Nanobody mutants modelled against a DUF433 domain-containing protein

The target was a DUF433 domain-containing protein from Cyanophyceae.

Target sequence: MTTVPNERTAIIRTERGLTIAGTRITIYDIMDYVTAQYPPKFIRGLFDLTEAQINAALAYIEANRADVEAEYQMVLKEAEELRL

Starting nanobody, numbered sequentially like the target: QVQLVESGGGPVEAGGSLRLSCAASGRTSGIKNMAWFRQAPGKEREFLSVLWWRTGITSIADSVKGRFTMSRDPAKITVYLQMNGLKPEDTAVYYCAAASRPATPGGWSESDFGDWGQGTQVTVSS

A model of the two together, with the target as the first chain:
């Protein structure tokens, strides 16, 4: 058996894009509410996240804002095209 | 596209109660919020309540708090507006609305909602 690493990345890249580890919730899901100016506690409750998970997601967004915004706009464009 | 159909309106005496329904169909998997608004003749559309679809949490406008409550049936993709203690001032067309992106808290602007029903008339007589 291999040991689990002492530290693991809280935000990982999956086929869905930037994702909160251990969940199916993406950073883009969180961005929907960040851009609508929801408080972190409300976002946490909507997604049933731990305090550590929401804090990690928000910290990741702030540390990588430009890249996250760019990816988020692409996700919004794809979603709008599927609606049409 | 999301299609919204309101029902349950009609005439009612002052002090009475009504339960409005709004059934959603079409591309409903993207709904983030559903809301109730109303519009009396010659007035602007007034926000009444909003529901976050993911959890069922609701918020009610101060003007109707204590008399109106919003709820949902997730199996039927339907929201309800229970209206008690009705007054002639409540006479209006009641609209159901849906948003595919989260509505901005604190403002609950009509512009946050991209899909609207045709409305159901509520007429409260004295």
């Amino acid at each position: 058996m291999t040991t689990v690493p002492n530290e693991r990345t809280a935000i990982i890249r999956t086929e869905r894009g930037l994702t909160i580890a251990g969940t199916r919730i993406t950073i883009y899901d969180i961005m929907d509410y960040v851009t609508a100016q929801y408080p972190p506690k409300f976002i946490r409750g909507l997604f049933d996240l731990t305090e550590a998970q929401i804090n990690a997601a928000l910290a990741y967004i702030e540390a990588n804002r430009a890249d996250v915004e760019a990816e988020y706009q692409m996700v919004l464009k794809e979603a709008e095209e599927l609606r049409l | 596209q999301v299609q919204l159909v309101e029902s349950g309106g009609g005439p009612v005496e002052a002090g009475g109660s009504l339960r409005l329904s709004c059934a959603a169909s079409g591309r409903t998997s993207g709904i983030k919020n559903m809301a109730w608004f109303r519009q009396a003749p010659g007035k602007e559309r007034e926000f009444l309540s909003v529901l976050w679809w993911r959890t069922g949490i609701t918020s009610i406008a101060d003007s109707v708090k204590g008399r109106f409550t919003m709820s949902r049936d997730p199996a039927k993709i339907t929201v309800y507006l229970q209206m008690n203690g009705l007054k002639p001032e409540d006479t209006a067309v009641y609209y159901c609305a849906a948003a595919s992106r989260p509505a901005t808290p604190g403002g609950w602007s009509e512009s946050d909602f991209g899909d609207w029903g045709q409305g159901t008339q509520v007429t409260v007589s004295s």

All structures and outcomes were computed rather than measured, so every statement about binding is a prediction drawn from a modelled interface.

The first mutant combined K32T in CDR1 with T104L in CDR3, and predicted affinity decreased sharply. In the starting binder, Lys32 only grazed target Asp32 and Tyr33, while Thr104 brushed target Ala36. The mutant could not be placed confidently on the target, a loss that such slight contacts did not explain. The starting design remained the incumbent, the best design so far.

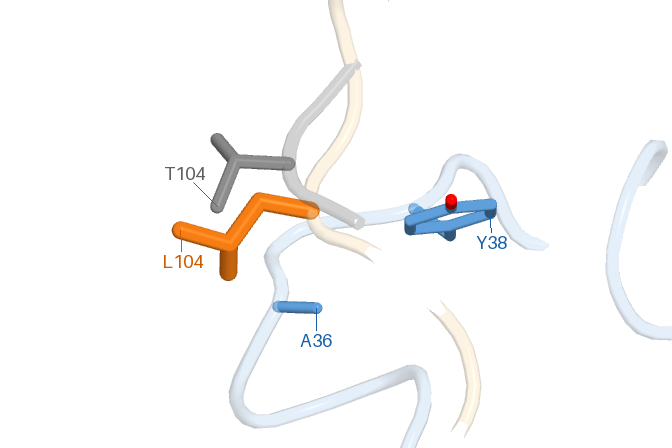
T104L is shown near target Ala36 and Tyr38, with the old side chain in gray, the new one in orange and target residues in blue. The close-ups each come from a single predicted structure, whose polar contacts are dashed; the text follows the consensus of the predictions, so the two can differ.

With I57R in CDR2 and T104P in CDR3, predicted affinity increased. Binder Ile57 had made no consistent contact, whereas the longer Arg57 hydrogen-bonded to the backbone of target Gly45 and lay against Leu46. Pro104 hardly met the target but may have stiffened its loop. Binder Thr55 also gained packing with target Phe47, and binder Pro105 with target Phe42. The two contributions could not be separated, and both mutations were carried forward in the new incumbent.

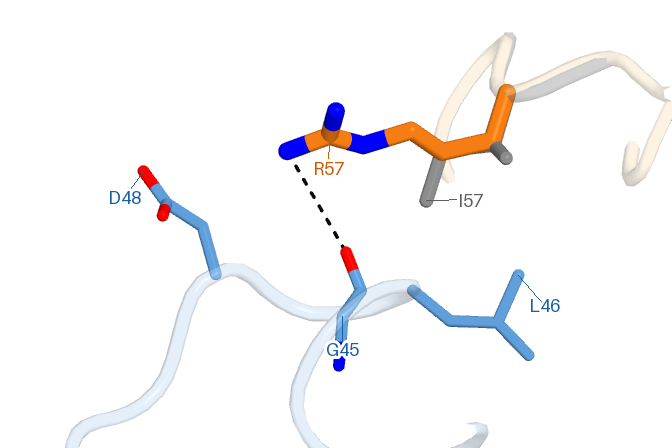
I57R is shown near target Gly45, Leu46 and Asp48, with the old binder laid onto the new pose.

W52H and R54K in CDR2, together with P105F in CDR3, were predicted to impair binding severely. Binder Trp52 had covered target Tyr33, Tyr38, Phe42 and Leu46 and hydrogen-bonded to Tyr38. The smaller His52 bonded to Tyr33 and touched Leu46 and Phe47 instead. Lys54 kept the salt bridge from Arg54 to target Asp29, while Phe105 contacted target Tyr38 but missed Phe42. Binder Pro102 also lost Tyr38. Poorer coverage of this aromatic patch was a plausible cause.

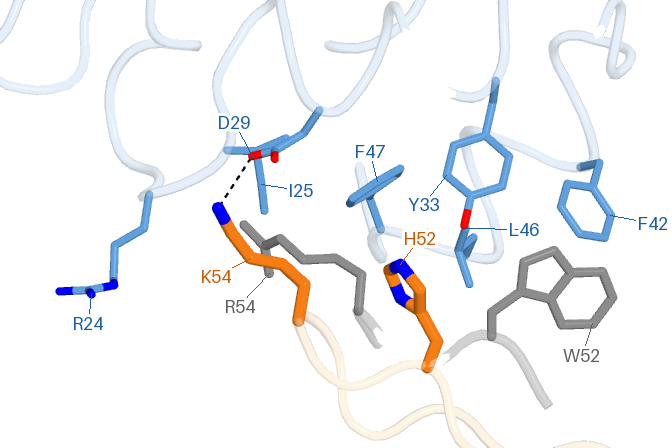
W52H and R54K are shown with target Asp29, Tyr33, Phe42, Leu46 and Phe47.

The R54K, P105D mutant ranked lower than the incumbent. Binder Lys54 again paired with target Asp29 but lacked the arginine's packing against Phe47. Binder Asp105 made a backbone-to-backbone hydrogen bond with target Ala36, yet gave up the proline's contacts with Tyr38 and Phe42, and binder Trp52 lost its bond to Tyr38. A carboxylate probably made a poor partner for these rings.

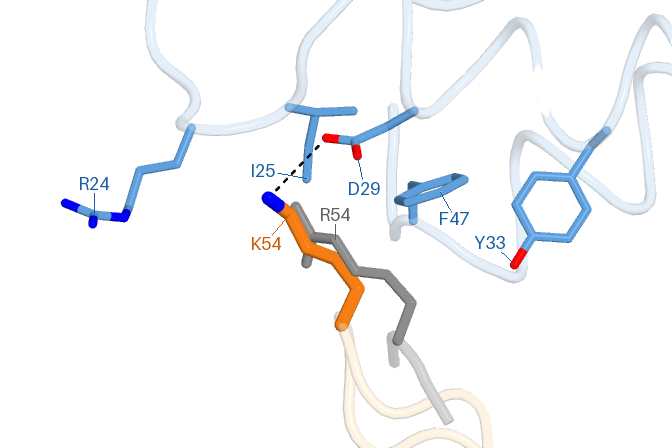
R54K is shown with target Ile25, Asp29, Tyr33 and Phe47.

A predicted loss followed from S29T in CDR1, T55I in CDR2 and P104N in CDR3. Binder Ile55 rested on target Leu46 and Phe47 just as threonine had, so the added hydrophobicity brought no new partner. Binder positions 29 and 104 lost their faint contacts, and Arg54 came away from target Phe47. These modest changes did not identify a cause.

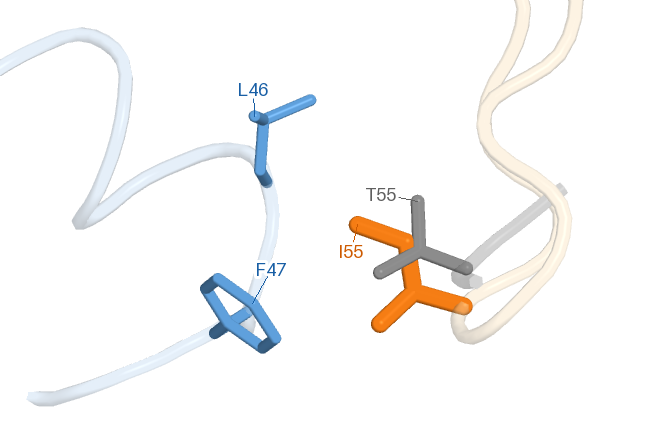
T55I is shown beside target Leu46 and Phe47.

K32V, R57I and P104G together produced a large predicted loss, with no reliable model of the complex. The mutations removed the incumbent's salt bridge between binder Lys32 and target Asp32, and the arginine that bonded to target Gly45. Glycine in place of proline may also have loosened CDR3.

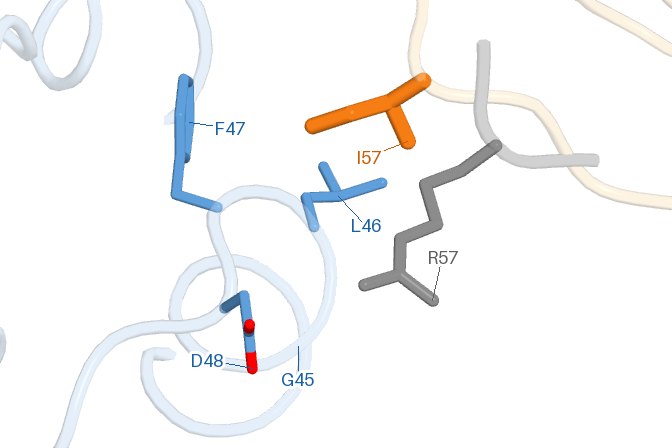
R57I is shown near target Gly45, Leu46, Phe47 and Asp48.

When P104V was paired with P105E, the mutant ranked far lower, and its position on the target was uncertain. Binder Pro104 had contributed little direct contact, but Pro105 had lain against target Tyr38 and Phe42. An acid beside those rings, or the removal of adjacent prolines that restrained the loop, could have been responsible.

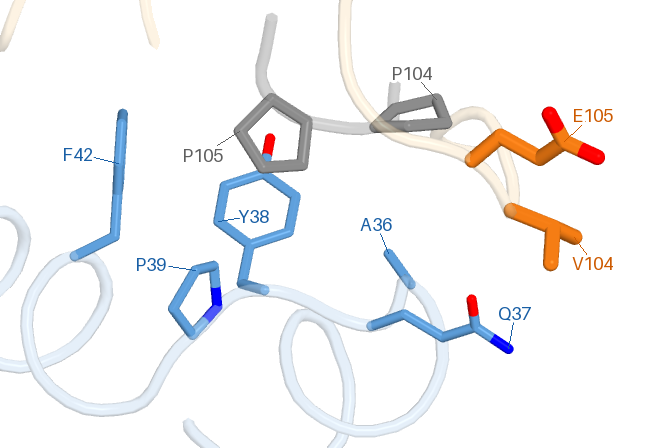
P105E and P104V are shown near target Ala36, Tyr38 and Phe42, with the mutant laid onto the incumbent's pose.

Predicted affinity decreased with G30Y in CDR1 and R101T in CDR3. Binder Tyr30 reached target Leu82 and Arg83, which glycine had not, while Thr101 lost the arginine's marginal contact with target Thr35. Binder Arg57 gained a salt bridge to target Asp48. However, binder Pro102 left target Tyr38 and Pro105 left Phe42, suggesting that additions at the edge did not repay weaker central packing.

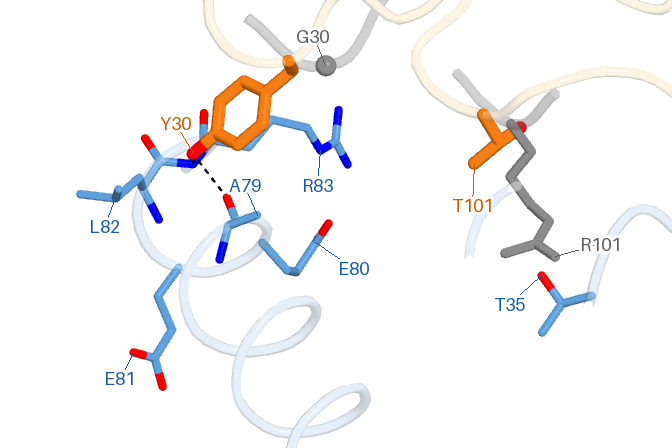
G30Y and R101T are shown with target Thr35, Leu82 and Arg83.

The combination of K32Y, P102Y and P104L was predicted to impair binding greatly and gave no credible binding arrangement. Binder Pro102 had nestled among target Asp32, Tyr33 and Tyr38, where a tyrosine may have been too bulky. The salt bridge from binder Lys32 and the rigidity of Pro104 were removed at the same time, leaving the cause unresolved.

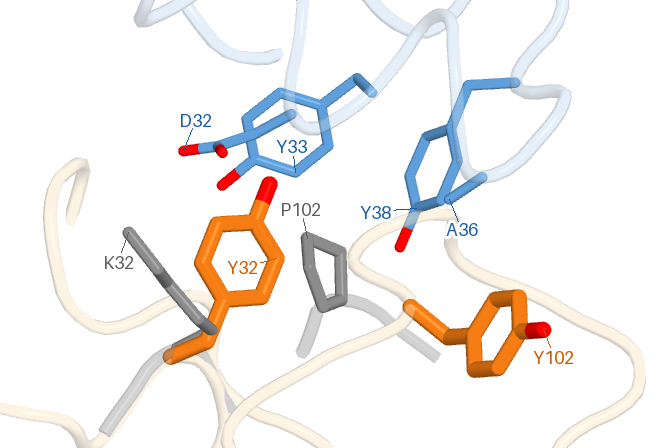
P102Y and K32Y are shown near target Asp32, Tyr33, Ala36 and Tyr38, with the mutant laid onto the incumbent's pose.

N33I in CDR1, with R57I and P105F, left predicted affinity essentially unchanged. Binder Phe105 spread over target Tyr38, Pro39 and Phe42, and its backbone bonded to that of Ala36. Binder Arg101 engaged target Tyr72 and Leu76. Against this, Ile33 lost the asparagine's light touch on target Tyr38, Ile57 lacked the bond to target Gly45, and the salt bridges to target Asp29 and Asp32 disappeared. Gains and losses apparently cancelled, and the incumbent stood.

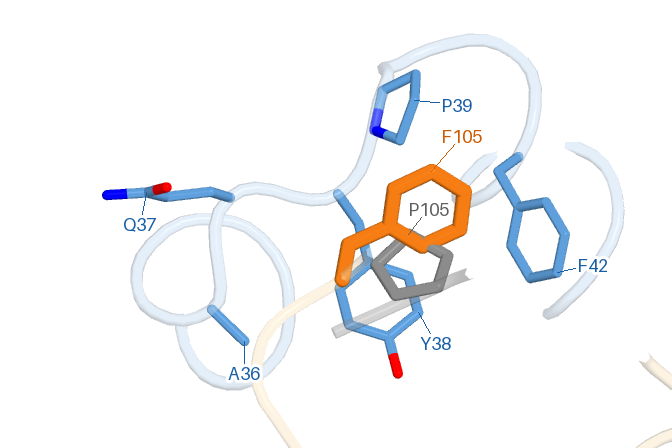
P105F is shown with target Ala36, Tyr38, Pro39 and Phe42.

R54S, P102M and P105N led to a steep decrease in predicted affinity, and the complex could not be modelled with confidence. Serine was presumably too short to replace binder Arg54 at target Asp29 and Phe47. The other mutations exchanged the compact prolines lying against target Tyr38 for flexible or polar residues.

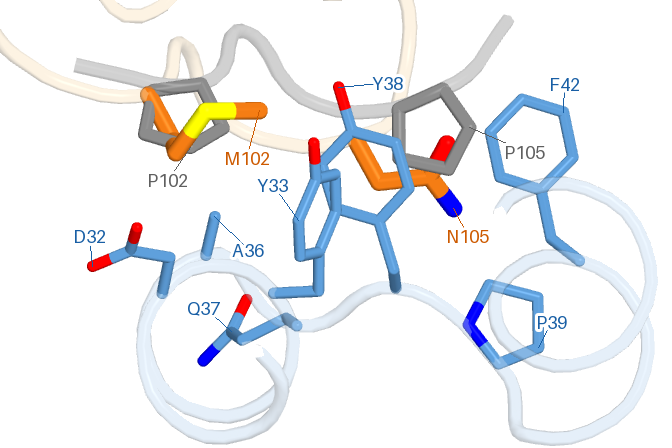
P102M and P105N are shown near target Asp32, Tyr33, Tyr38 and Phe42.

A mutant carrying G30V, T55V and P102K ranked far below the incumbent and found no dependable placement. Binder Gly30 had made no lasting contact, and valine resembled Thr55 in size, which made the loss of Pro102 the likeliest explanation, though it was not isolated. The prospect of pairing Lys102 with target Asp32 did not rescue the design.

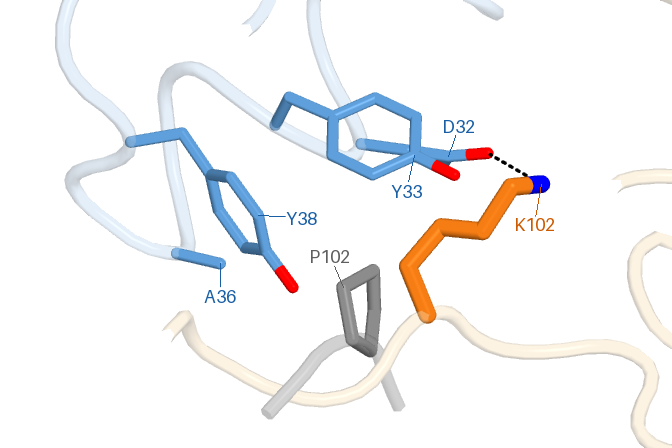
P102K is shown near target Asp32, Tyr33, Ala36 and Tyr38.

For G30E, W52Y and R57N, the predicted loss was large and the binding geometry undetermined. Tyrosine kept binder position 52 aromatic but offered less surface than tryptophan to target Tyr33, Tyr38, Phe42 and Leu46. Asn57 may have fallen short of target Gly45, and Glu30 added charge at a binder position without an established partner.

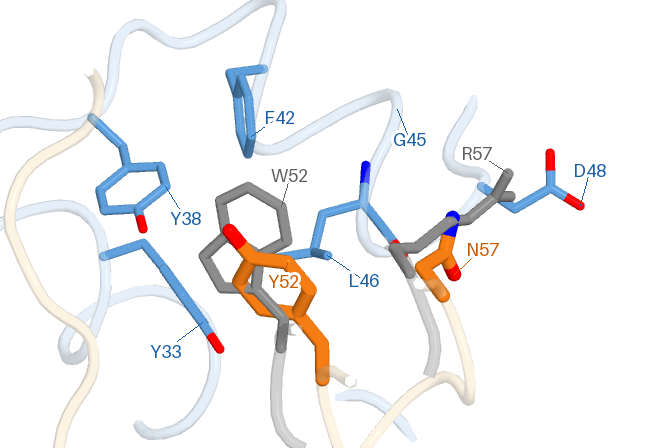
W52Y and R57N are shown near target Tyr38, Phe42, Gly45 and Leu46.

Predicted affinity also decreased steeply with R27N in CDR1, T55R and R101F, which yielded no trustworthy complex. Binder Arg27 had lain along target Arg83, and Arg101 had only skimmed target Thr35. Thr55 had sat against target Leu46 and Phe47, where a long, charged side chain may have been hard to accommodate.

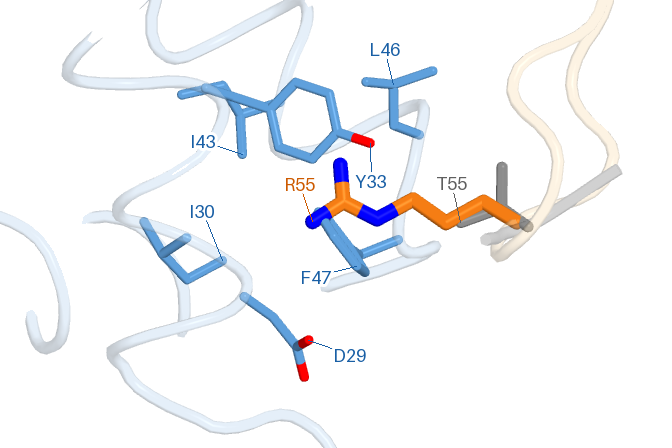
T55R is shown near target Asp29, Tyr33, Leu46 and Phe47, with the mutant laid onto the incumbent's pose.

S29G, W52F and P102S were predicted to impair binding heavily, and no convincing pose emerged. Binder Ser29 had been peripheral, just reaching target Arg83. Trp52 and Pro102, by contrast, both contacted target Tyr33 and Tyr38. Phenylalanine could not supply the indole's hydrogen bond and serine offered little nonpolar surface, so the shared patch was probably left poorly covered.

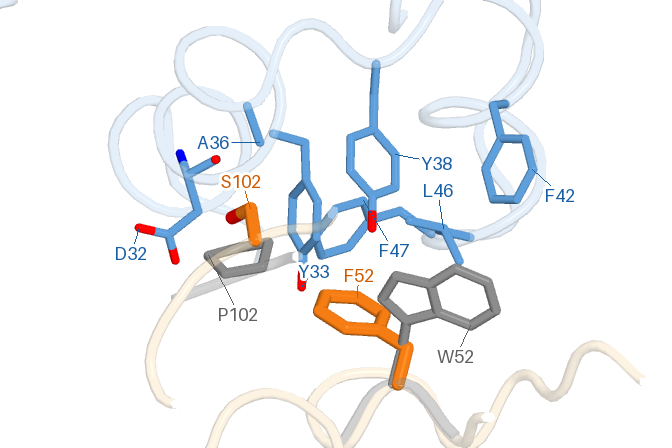
W52F and P102S are shown near target Tyr33, Tyr38, Phe42 and Leu46, with the mutant laid onto the incumbent's pose.

The K32S, R54Y mutant ranked much lower and could not be positioned reliably. It removed the binder's positive charges opposite target Asp32 and Asp29. Charge alone was an incomplete explanation, since the N33I, R57I, P105F mutant had lost both salt bridges without a net penalty. The original side chains may also have supported the shape of their loops.

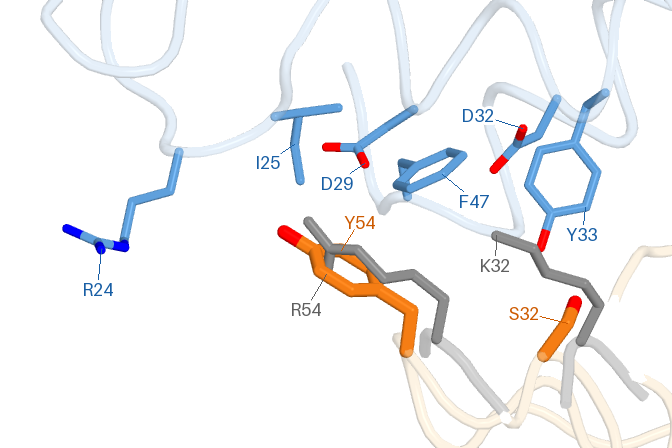
R54Y and K32S are shown near target Asp29, Asp32, Tyr33 and Phe47.

Pairing N33W with P105T brought a large predicted loss and left the interface undefined. Binder Asn33 had sat at the margin of target Tyr38, where tryptophan may have crowded its neighbours. Threonine was probably a poorer match than binder Pro105 for the rings of target Tyr38 and Phe42.

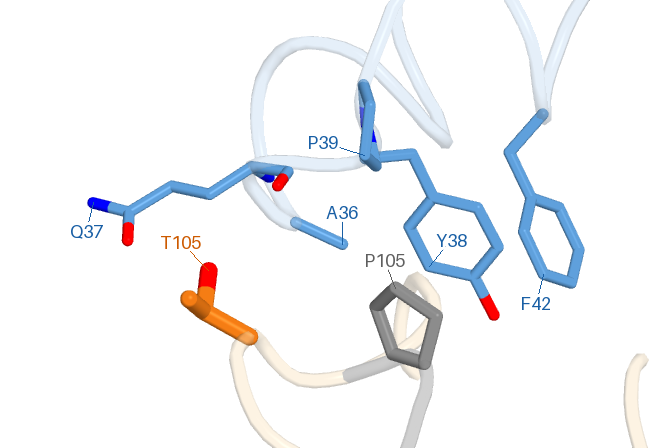
P105T is shown near target Ala36, Tyr38, Pro39 and Phe42, with the mutant laid onto the incumbent's pose.

With N33Q, T55N and P105F, predicted affinity increased greatly. Binder Gln33, one methylene longer than asparagine, hydrogen-bonded to target Tyr38. Asn55 gave up target Phe47 but kept Leu46 and bonded to the Gly45 backbone. Phe105 again covered target Tyr38, Pro39 and Phe42, with a backbone bond to Ala36. Binder Arg57 gained target Phe42, although the salt bridges from binder Lys32 and Arg54 were lost. P105F had not produced a net gain in other combinations, so the benefit probably depended on the accompanying polar contacts. This mutant became the incumbent.

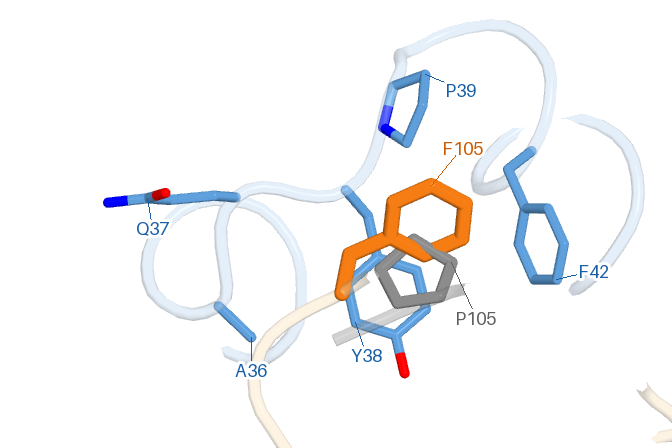
P105F is shown with target Ala36, Gln37, Tyr38, Pro39 and Phe42.

The best design overall thus carried N33Q, T55N, I57R, T104P and P105F. It ranked far higher than the starting nanobody, and its predicted interface was moderately confident.

Final sequence: QVQLVESGGGPVEAGGSLRLSCAASGRTSGIKQMAWFRQAPGKEREFLSVLWWRNGRTSIADSVKGRFTMSRDPAKITVYLQMNGLKPEDTAVYYCAAASRPAPFGGWSESDFGDWGQGTQVTVSS

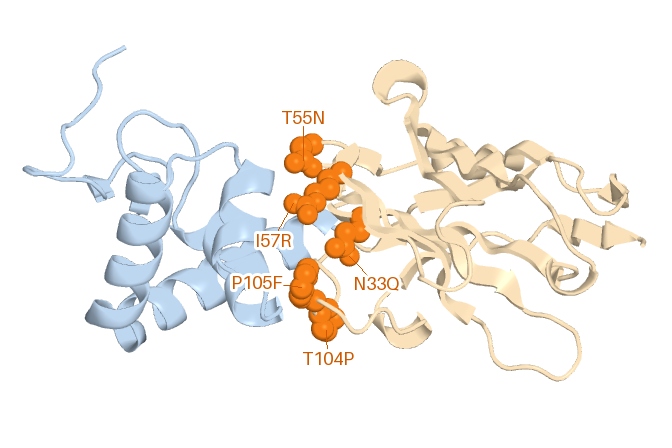
The whole final complex is shown with the target in pale blue, the binder in pale orange and the side chains that differ from the start as orange spheres.

Overall, the predictions favored close coverage of target Tyr38 and its neighbours Tyr33, Pro39, Phe42 and Leu46. In the binder, this meant a large, hydrogen-bonding tryptophan at 52, a compact proline at 102 and a broad phenylalanine at 105, perhaps helped by the rigidity of Pro104. Neutral amides at binder positions 33 and 55 suited target Tyr38 and the Gly45 backbone, and the backbone of binder Ala103 also bonded to Tyr38. Long arginines lined the binder's rim: Arg27 met target Leu82 and Arg83, Arg54 met Leu46 and Phe47, Arg57 met Phe42, and Arg101 reached Asp32, Tyr72 and Leu76.

The predictions disfavored smaller rings at binder position 52, any tested replacement of Pro102, and acidic or small polar residues at 105. Mutants that replaced binder Lys32 or Arg54 also ranked lower, although the best design used neither for a salt bridge. Because every mutant changed several residues, these preferences were inferred from combinations rather than established for single positions.